# Mutating a minibinder against a bacterial DNA alkylation repair protein

The target was a bacterial DNA alkylation repair protein.

Target sequence: MLNKQYQQEIVTRVLSKKGFKHIRQEAKSLCQTHSLEESLRYAAVFYEHKENYVQELAVFIMGNCAAQSPETLAFLKNEVSQNDNWEVQEILAMAFDKYCSDCGYEQSILVIEEWLESEQANVRRAVTEGLRIWTSRPYFKENPQEAVALLAALKNDSSLYVRKSVGNALRDISKKQPELIQKELSRWDLTEKRVNQVYKLAARFLK

Starting binder sequence: SSFALFLEVGQHLAELVAQGKMSQEDYQAFLGAGEARQRRMLAEVLERQKGLSPEARSALERMVARIDERARR

Folding the sequences together gives this model.
Amino acid sequence: MLNKQYQQEIVTRVLSKKGFKHIRQEAKSLCQTHSLEESLRYAAVFYEHKENYVQELAVFIMGNCAAQSPETLAFLKNEVSQNDNWEVQEILAMAFDKYCSDCGYEQSILVIEEWLESEQANVRRAVTEGLRIWTSRPYFKENPQEAVALLAALKNDSSLYVRKSVGNALRDISKKQPELIQKELSRWDLTEKRVNQVYKLAARFLK
Amino acid sequence: SSFALFLEVGQHLAELVAQGKMSQEDYQAFLGAGEARQRRMLAEVLERQKGLSPEARSALERMVARIDERARR
């Protein structure tokens, strides 16, 4: 059962200041004080709200629930990824990382691979961006070669948005693992324009 | 709400799995599929499952319509 006074109070707080941090905290508090089913009902109401920040609250709630709700993960992948609000796409990336953290990063490998193969650029980008800094995440810290392989598979991605994320993610890794990135980059065909664009980002701090 | 609709559709498909009318594998494939594949799978369920409750049939039809509307944009 949804409480209308509570809804108005949380909406007022979400709109009271800028930034993802307080919206994320409101979503966390909501999920801590409500059941899974209640939290998802609030998310459904908030996602249709006219105010962008309230829609953003809904996506944070969905991210907190996705490990426990396969239907919510599917909705994030197929519906939220099509939202034209760029801030929602940033939150989608955070929601994907939250899902992986809750399930375990190793246990999430198949979902990571599935999303990286999506026809929707925002779905592919949610993975490449959401898991940055990749090698700071459990599993990938001990398996940096796998992080590089997953990212490098998208070096010729049709989306500039995805290519920028991939290049930046590889650059992150190069700061502590320069030889690993140098080895991967040495295999790339730089006559391919898209690949060269990713190379330039990934190699920014390499000698 | 589009999220409420999707949760409702998922609940109805999960009920078909519990009744043995849909395999768990097919349900997992539905959840992992892109919209075009989901649309085709829902249409197949609507065609093949003659005993769907009015509520289940309505939810699946609304989801198909929503996917079709998005494809026209």
């Amino acid at each position: 059962m949804l409480n209308k006074q509570y809804q108005q109070e949380i909406v007022t707080r979400v709109l009271s200041k800028k930034g993802f941090k307080h919206i994320r905290q409101e979503a966390k508090s909501l999920c801590q004080t409500h059941s899974l089913e209640e939290s998802l009902r609030y998310a459904a109401v908030f996602y249709e709200h006219k105010e962008n920040y309230v829609q953003e609250l809904a996506v944070f709630i969905m991210g907190n629930c996705a490990a426990q709700s396969p239907e919510t993960l599917a909705f994030l992948k197929n519906e939220v990824s099509q939202n034209d609000n760029w801030e929602v796409q940033e939150i989608l990336a955070m929601a994907f990382d939250k899902y992986c953290s809750d399930c375990g990063y190793e246990q999430s490998i198949l979902v990571i691979e599935e999303w990286l193969e999506s026809e929707q650029a925002n779905v592919r980008r949610a993975v490449t961006e959401g898991l940055r800094i990749w090698t700071s995440r459990p599993y990938f810290k001990e398996n940096p070669q796998e992080a590089v392989a997953l990212l490098a598979a998208l070096k010729n991605d049709s989306s500039l948005y995805v290519r920028k994320s991939v290049g930046n993610a590889l650059r992150d890794i190069s700061k502590k693992q320069p030889e690993l990135i140098q080895k991967e980059l040495s295999r790339w065909d730089l006559t391919e324009k898209r690949v060269n664009q990713v190379y330039k980002l990934a190699a920014r701090f390499l000698k | 709400s589009s999220f409420a609709l999707f949760l409702e559709v998922g609940q109805h498909l999960a009920e078909l799995v519990a009744q043995g009318k849909m395999s768990q594998e097919d349900y997992q494939a539905f959840l992992g599929a892109g919209e075009a594949r989901q649309r085709r799978m829902l249409a197949e369920v609507l065609e093949r499952q003659k005993g769907l409750s009015p509520e289940a049939r309505s939810a699946l039809e609304r989801m198909v319509a929503r996917i079709d509307e998005r494809a026209r944009r």

All structures and binding outcomes described here were predicted by computation, and none was measured in an experiment.

## 1. Phe3 to Asp, Glu35 to Ser and Arg66 to Tyr

Mutating the binder's Phe3 to Asp, Glu35 to Ser and Arg66 to Tyr was predicted to be very harmful, so the starting design remained the running best. Phe3, in helix 1, had rested against a largely hydrophobic patch formed by the target's Leu40, Ala43, Ala44, Met62, Thr72 and Phe75. Glu35, in helix 3, had hydrogen bonded to target Gln82, and Arg66, in helix 4, had formed a salt bridge with target Glu79.

The variant could not be placed reliably on the target. Burying a charged aspartate in that patch would probably be costly, but the three mutations were not tested separately.

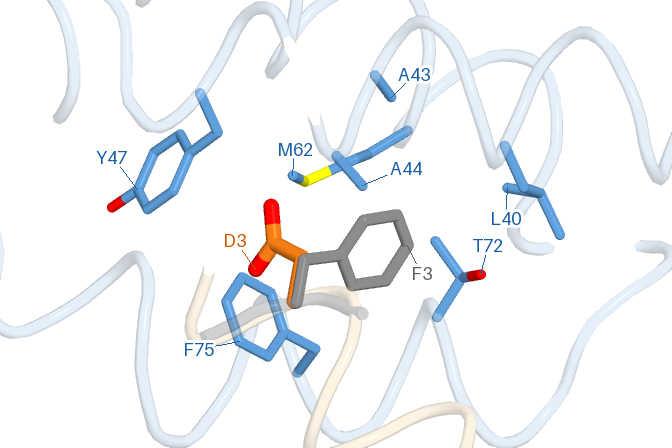
Phe3 to Asp, overlaid on the earlier design's pose, with the old side chain in gray, the new one in orange, and target residues including Leu40, Met62 and Phe75 in blue. These views use one predicted model apiece and draw its polar contacts as dashes; the text counts only contacts that most of the models share.

## 2. Leu31 to Phe

Changing Leu31 to Phe in the binder's helix 2 was predicted to be harmful, and the mutation was dropped. Leucine had packed against target Pro70, Glu71 and Ala74, whereas phenylalanine no longer reached Pro70. Elsewhere, binder Phe6 traded target Glu71 for Glu79, and binder Glu35 lost its hydrogen bond to target Gln82. Despite some new packing at other positions, the rigid ring seemed to fit less well than leucine.

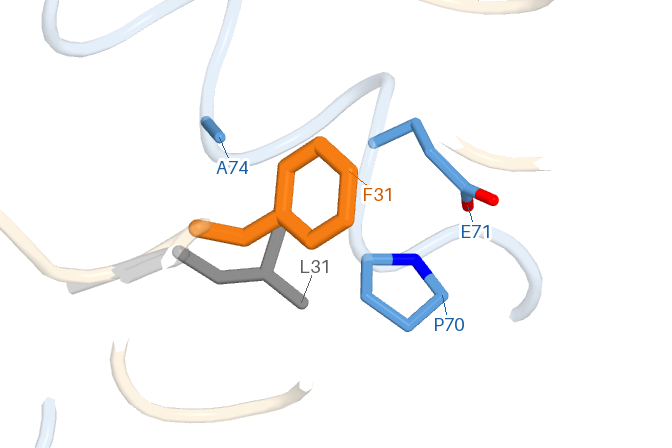
Leu31 to Phe beside target Pro70, Glu71 and Ala74.

## 3. Ser2 to Ile

Ser2 to Ile, at the start of the binder's helix 1, was predicted to be very helpful and gave a new running best. Serine had touched target Phe75 and hydrogen bonded to target Glu48 through both its side chain and its backbone. Isoleucine kept the backbone bond and lay against target Tyr47, Phe75 and Glu79, while binder Leu7 gained contact with target Leu40. A nonpolar side chain beside these aromatic rings was apparently worth more than the hydroxyl's hydrogen bond.

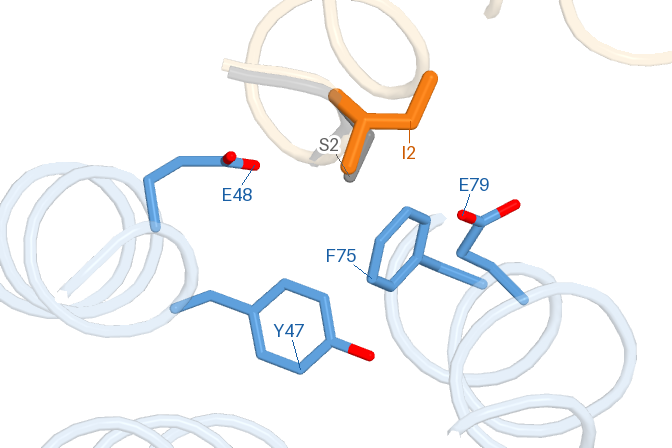
Ser2 to Ile with target Tyr47, Glu48, Phe75 and Glu79.

## 4. Arg70 to Met

In the binder's helix 4, Arg70 to Met was predicted to be very harmful and was not kept. Arginine had formed a salt bridge with target Glu79 and leaned on target Gln82, but methionine only grazed Glu79. Methionine is also long and flexible, which suggested that the charged tip was what mattered.

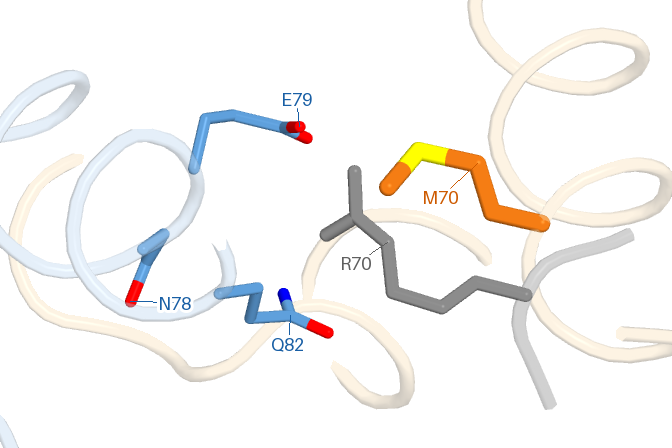
Arg70 to Met near target Asn78, Glu79 and Gln82.

## 5. Phe3 to Tyr, Tyr27 to Arg and Arg70 to Ala

Together, the binder mutations Phe3 to Tyr, Tyr27 to Arg and Arg70 to Ala were predicted to be very harmful, leaving the running best unchanged. Tyr3 gained a hydrogen bond to target Thr72 but lost touch with target Leu40. In helix 2, Arg27 replaced a hydrogen bond to target Glu71 with a salt bridge. Ala70 gave up arginine's hold on target Glu79 and Gln82.

The binder's N-terminus also loosened, with Ser1 no longer packing against target Ala44 and Ile2 losing target Tyr47 and Glu48. The new polar contacts evidently did not compensate, although no single mutation could be blamed.

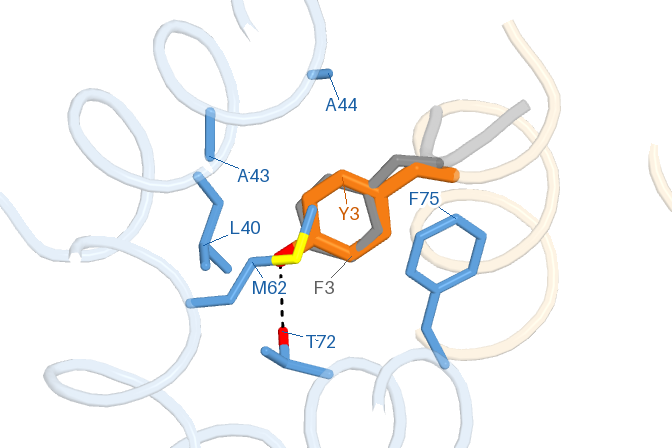
Phe3 to Tyr among target Leu40, Ala43, Ala44, Met62, Thr72 and Phe75.

## 6. Arg70 to Ser

The binder mutation Arg70 to Ser was predicted to be very harmful and was discarded. Serine made no bond to target Glu79 and only brushed target Gln82. Added packing between binder Leu31 and target Ala74 did not rescue the variant. Since a small polar residue and a long nonpolar one both fared badly, the missing salt bridge was the likeliest shared cause.

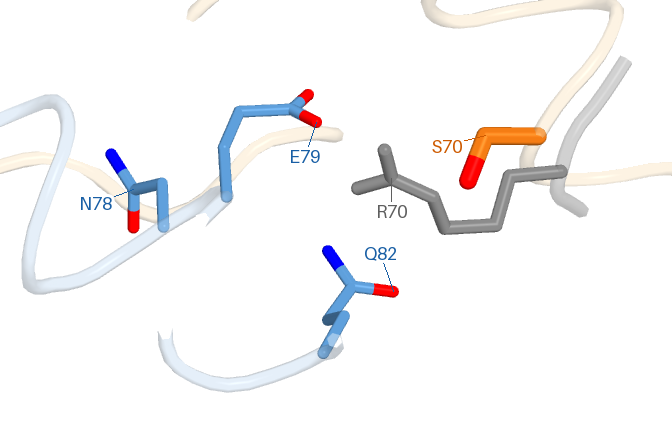
Arg70 to Ser near target Asn78, Glu79 and Gln82.

## 7. Ile2 to Ser, Ala33 to Ser and Gly34 to Arg

Combining Ile2 to Ser with Ala33 to Ser and Gly34 to Arg, both in the loop after the binder's helix 2, was predicted to be harmful. None was carried forward. Ser2 kept only the contact with target Phe75, and Ser33 lacked alanine's backbone hydrogen bond to target Asn78. Hydrogen bonds from binder Gly32 to target Lys77 and from binder Gln38 to target Asn78 also disappeared.

Gly34 had merely skimmed target Asn78, while Arg34 reached target Glu119 and formed a salt bridge. Reversing the helpful mutation of variant 3 probably contributed to the decline, and the loop's share remained unclear.

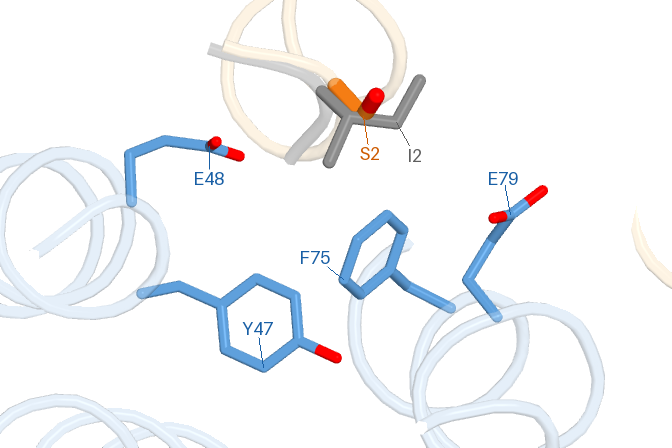
Ile2 to Ser with target Tyr47, Glu48, Phe75 and Glu79.

## 8. Ala14 to Arg

Mutating Ala14 to Arg in the binder's helix 1 was predicted to be helpful, and Arg14 joined Ile2 in the running best. Alanine had made no lasting contact, but arginine was long enough to form a salt bridge with target Glu71. The gain plausibly came from pairing with that acidic side chain without sacrificing an existing interaction.

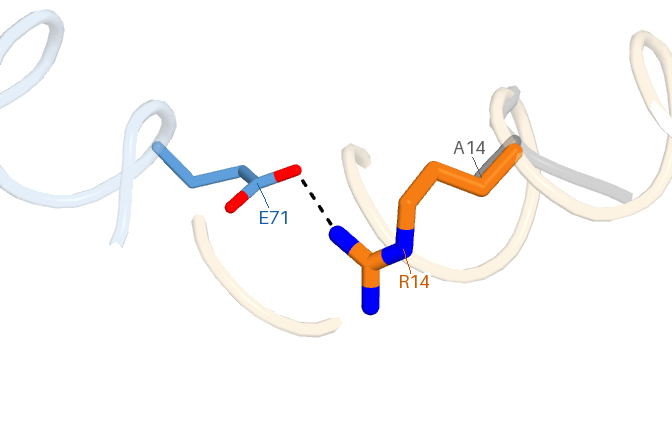
Ala14 to Arg beside target Glu71.

## 9. Arg48 to Asn

Arg48 to Asn, in the binder's helix 3, was predicted to be harmless but offered no advantage, so the running best kept arginine. Neither side chain engaged the target consistently, which fitted a position away from the interface.

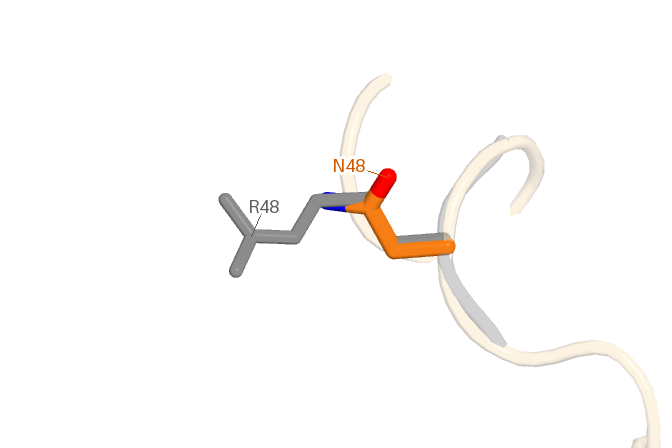
Arg48 to Asn, with no target residue near enough to be drawn.

## 10. Gly10 to Lys

Changing Gly10 to Lys in the binder's helix 1 was predicted to be very harmful, and glycine stayed. Gly10 had been just within reach of target Glu71, and the variant had no dependable bound pose. Lysine beside a glutamate can look attractive, but glycine often allows helices to approach closely. There may have been no room for a long side chain, though no modelled contacts were available to confirm this.

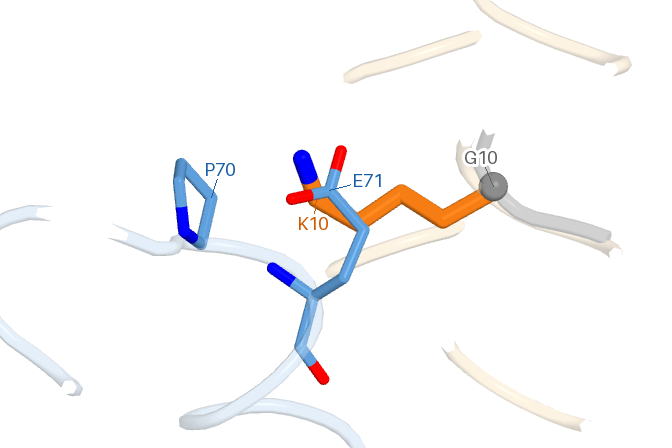
Gly10 to Lys, overlaid on the earlier design's pose, with target Pro70 and Glu71.

## 11. Phe6 to Tyr

The mutation Phe6 to Tyr, in the binder's helix 1, was predicted to be harmless, with no gain to carry forward. Phenylalanine had packed against target Glu71, Ala74 and Phe75. Tyrosine kept Ala74 and Phe75 and exchanged Glu71 for Glu79. Either aromatic ring seemed able to cover this stretch of the target helix.

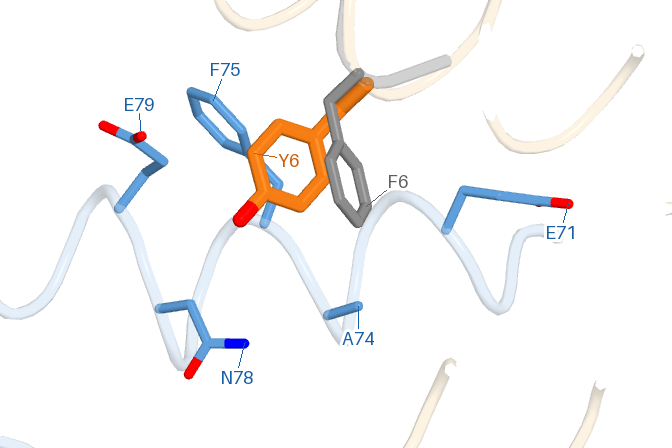
Phe6 to Tyr with target Glu71, Ala74, Phe75, Asn78 and Glu79.

## 12. Leu7 to Ala

Shortening Leu7 to Ala in the binder's helix 1 was predicted to be very harmful, so leucine was retained. Alanine could not maintain leucine's contact with target Leu40, and binder Ser1 stopped packing against target Ala44. Leu7 sat one helical turn from Phe3, so it may have sealed the edge of the same hydrophobic patch and steadied the start of the helix.

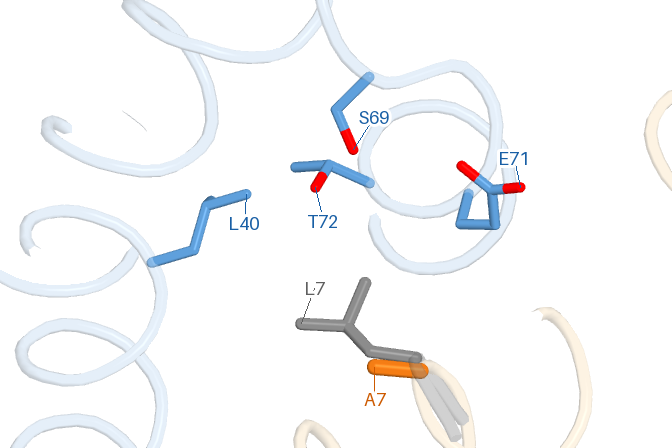
Leu7 to Ala near target Leu40, Ser69, Glu71 and Thr72.

## 13. Phe6 to Pro, Glu35 to Ala and Arg70 to Met

The binder combination of Phe6 to Pro, Glu35 to Ala and Arg70 to Met was predicted to be very harmful and was dropped. No trustworthy complex emerged. The mutations removed the ring covering target Ala74 and Phe75, the glutamate bonded to target Gln82, and an arginine paired with target Glu79. Arg70 to Met had already been very harmful alone, and proline, which lacks a backbone NH, may also have distorted helix 1.

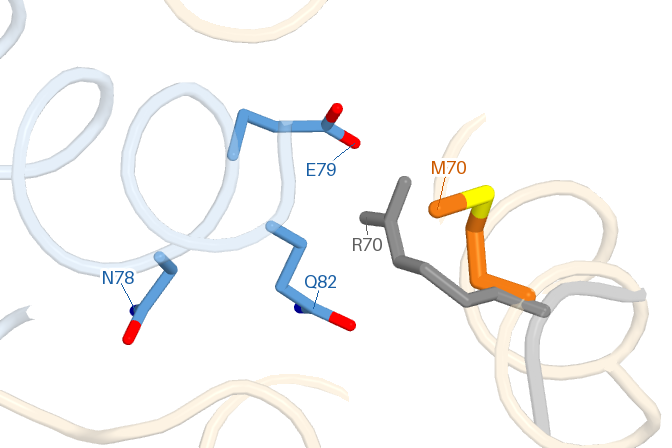
Arg70 to Met, overlaid on the earlier design's pose, with target Asn78, Glu79 and Gln82.

## 14. Ile2 to Ala

Trimming the binder's Ile2 to Ala was predicted to be harmless, and the running best kept isoleucine. Alanine preserved the backbone hydrogen bond to target Glu48 and the packing against target Phe75, while losing target Tyr47 and Glu79.

This qualified the lesson of variant 3, because isoleucine's extra reach appeared dispensable, at least with Arg14 present. Its advantage over serine may have come more from being nonpolar than from being large.

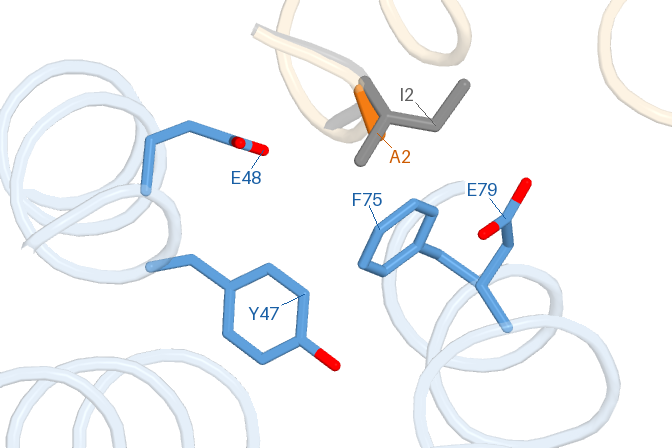
Ile2 to Ala with target Tyr47, Glu48, Phe75 and Glu79.

## 15. Glu35 to Leu, Met63 to Gln and Arg66 to His

Mutating Glu35 to Leu in the binder's helix 3, along with Met63 to Gln and Arg66 to His in helix 4, was predicted to be helpful. All three entered the running best. Leu35 still lay against target Asn78 and gave up the hydrogen bond to target Gln82, but no longer put a negative charge beside target Glu79. His66 replaced a salt bridge to Glu79 with a hydrogen bond and packing, while Gln63, like methionine, scarcely met that residue.

Elsewhere, binder Leu31 gained contact with target Ala74, and binder Gln38 lost its bond to target Asn78. Relief of charge repulsion was a reasonable explanation, but no variant isolated any of these mutations.

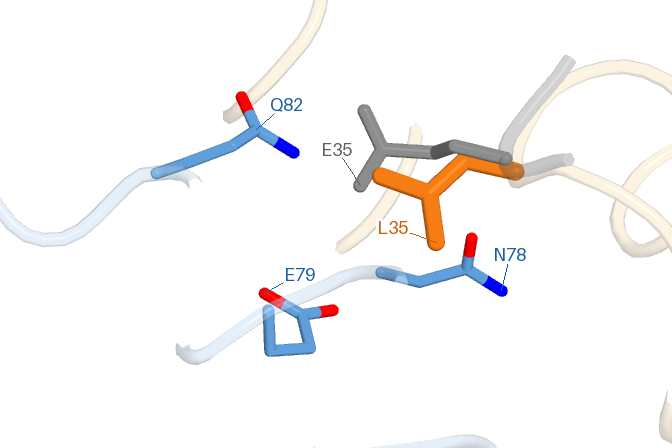
Glu35 to Leu beside target Asn78, Glu79 and Gln82.

## 16. Leu31 to Ile, Gly32 to His and Gly34 to His

Leu31 to Ile, Gly32 to His and Gly34 to His, spanning the end of the binder's helix 2 and the following loop, were together predicted to be very harmful and were not kept. Ile31 held on to target Pro70 and Glu71 but lost Ala74. His32 lacked glycine's backbone hydrogen bond to target Lys77 and made only glancing contact with target Asn78 and Glu114. His34, like glycine, hardly met Asn78.

Glycines at helix ends often adopt backbone angles that other residues find difficult, so the turn may have been strained. The change in leucine's branching could also have contributed.

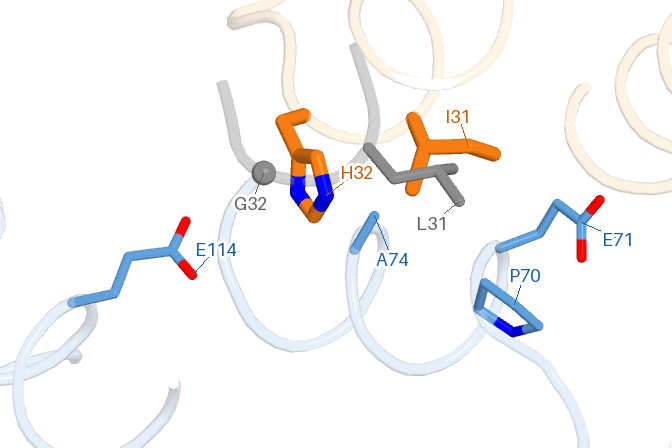
Leu31 to Ile and Gly32 to His with target Pro70, Glu71, Ala74 and Glu114.

## The final design

Variant 15 was the best overall, with a confidently modelled interface and far better predicted binding than the start. It carried Ser2 to Ile, Ala14 to Arg, Glu35 to Leu, Met63 to Gln and Arg66 to His.

Final binder sequence: SIFALFLEVGQHLRELVAQGKMSQEDYQAFLGAGLARQRRMLAEVLERQKGLSPEARSALERQVAHIDERARR

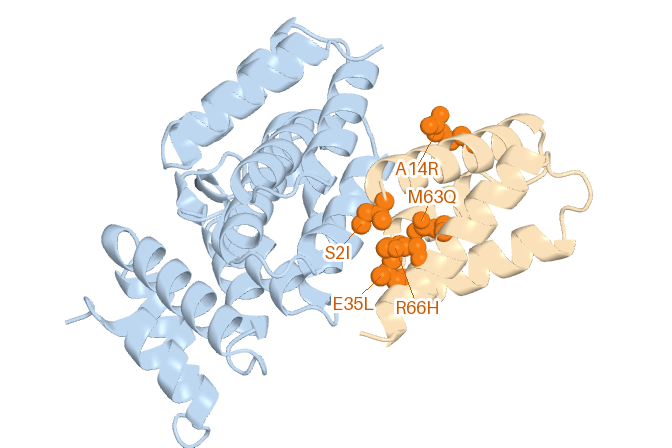
The whole final complex, with the target in pale blue, the binder in pale orange, and side chains that differ from the start as orange spheres.

## What the predictions favored

The predictions favored a nonpolar face on the binder's helix 1. Phe3 occupied the patch around target Met62 and Phe75, Leu7 covered target Leu40, position 6 accepted Phe or Tyr, and position 2 accepted Ile or Ala.

Around that face, they favored positive partners for the target's glutamates, with binder Arg14 at Glu71 and binder Arg70 at Glu79. Binder Leu35, Gln63 and His66 were favored as a group near target Asn78 and Glu79. The best design also kept Tyr27 bonded to target Glu71, Leu31 against target Pro70 and Ala74, and the backbone of Gly32 and Ala33 bonded to target Lys77 and Asn78.

In the binder, the predictions argued against serine at position 2, alanine at 7, lysine at 10, phenylalanine at 31 and uncharged replacements for Arg70. Less certainly, because these appeared only in combinations, they also disfavored a more polar residue at 3, proline at 6 and bulky replacements for Gly32 and Gly34.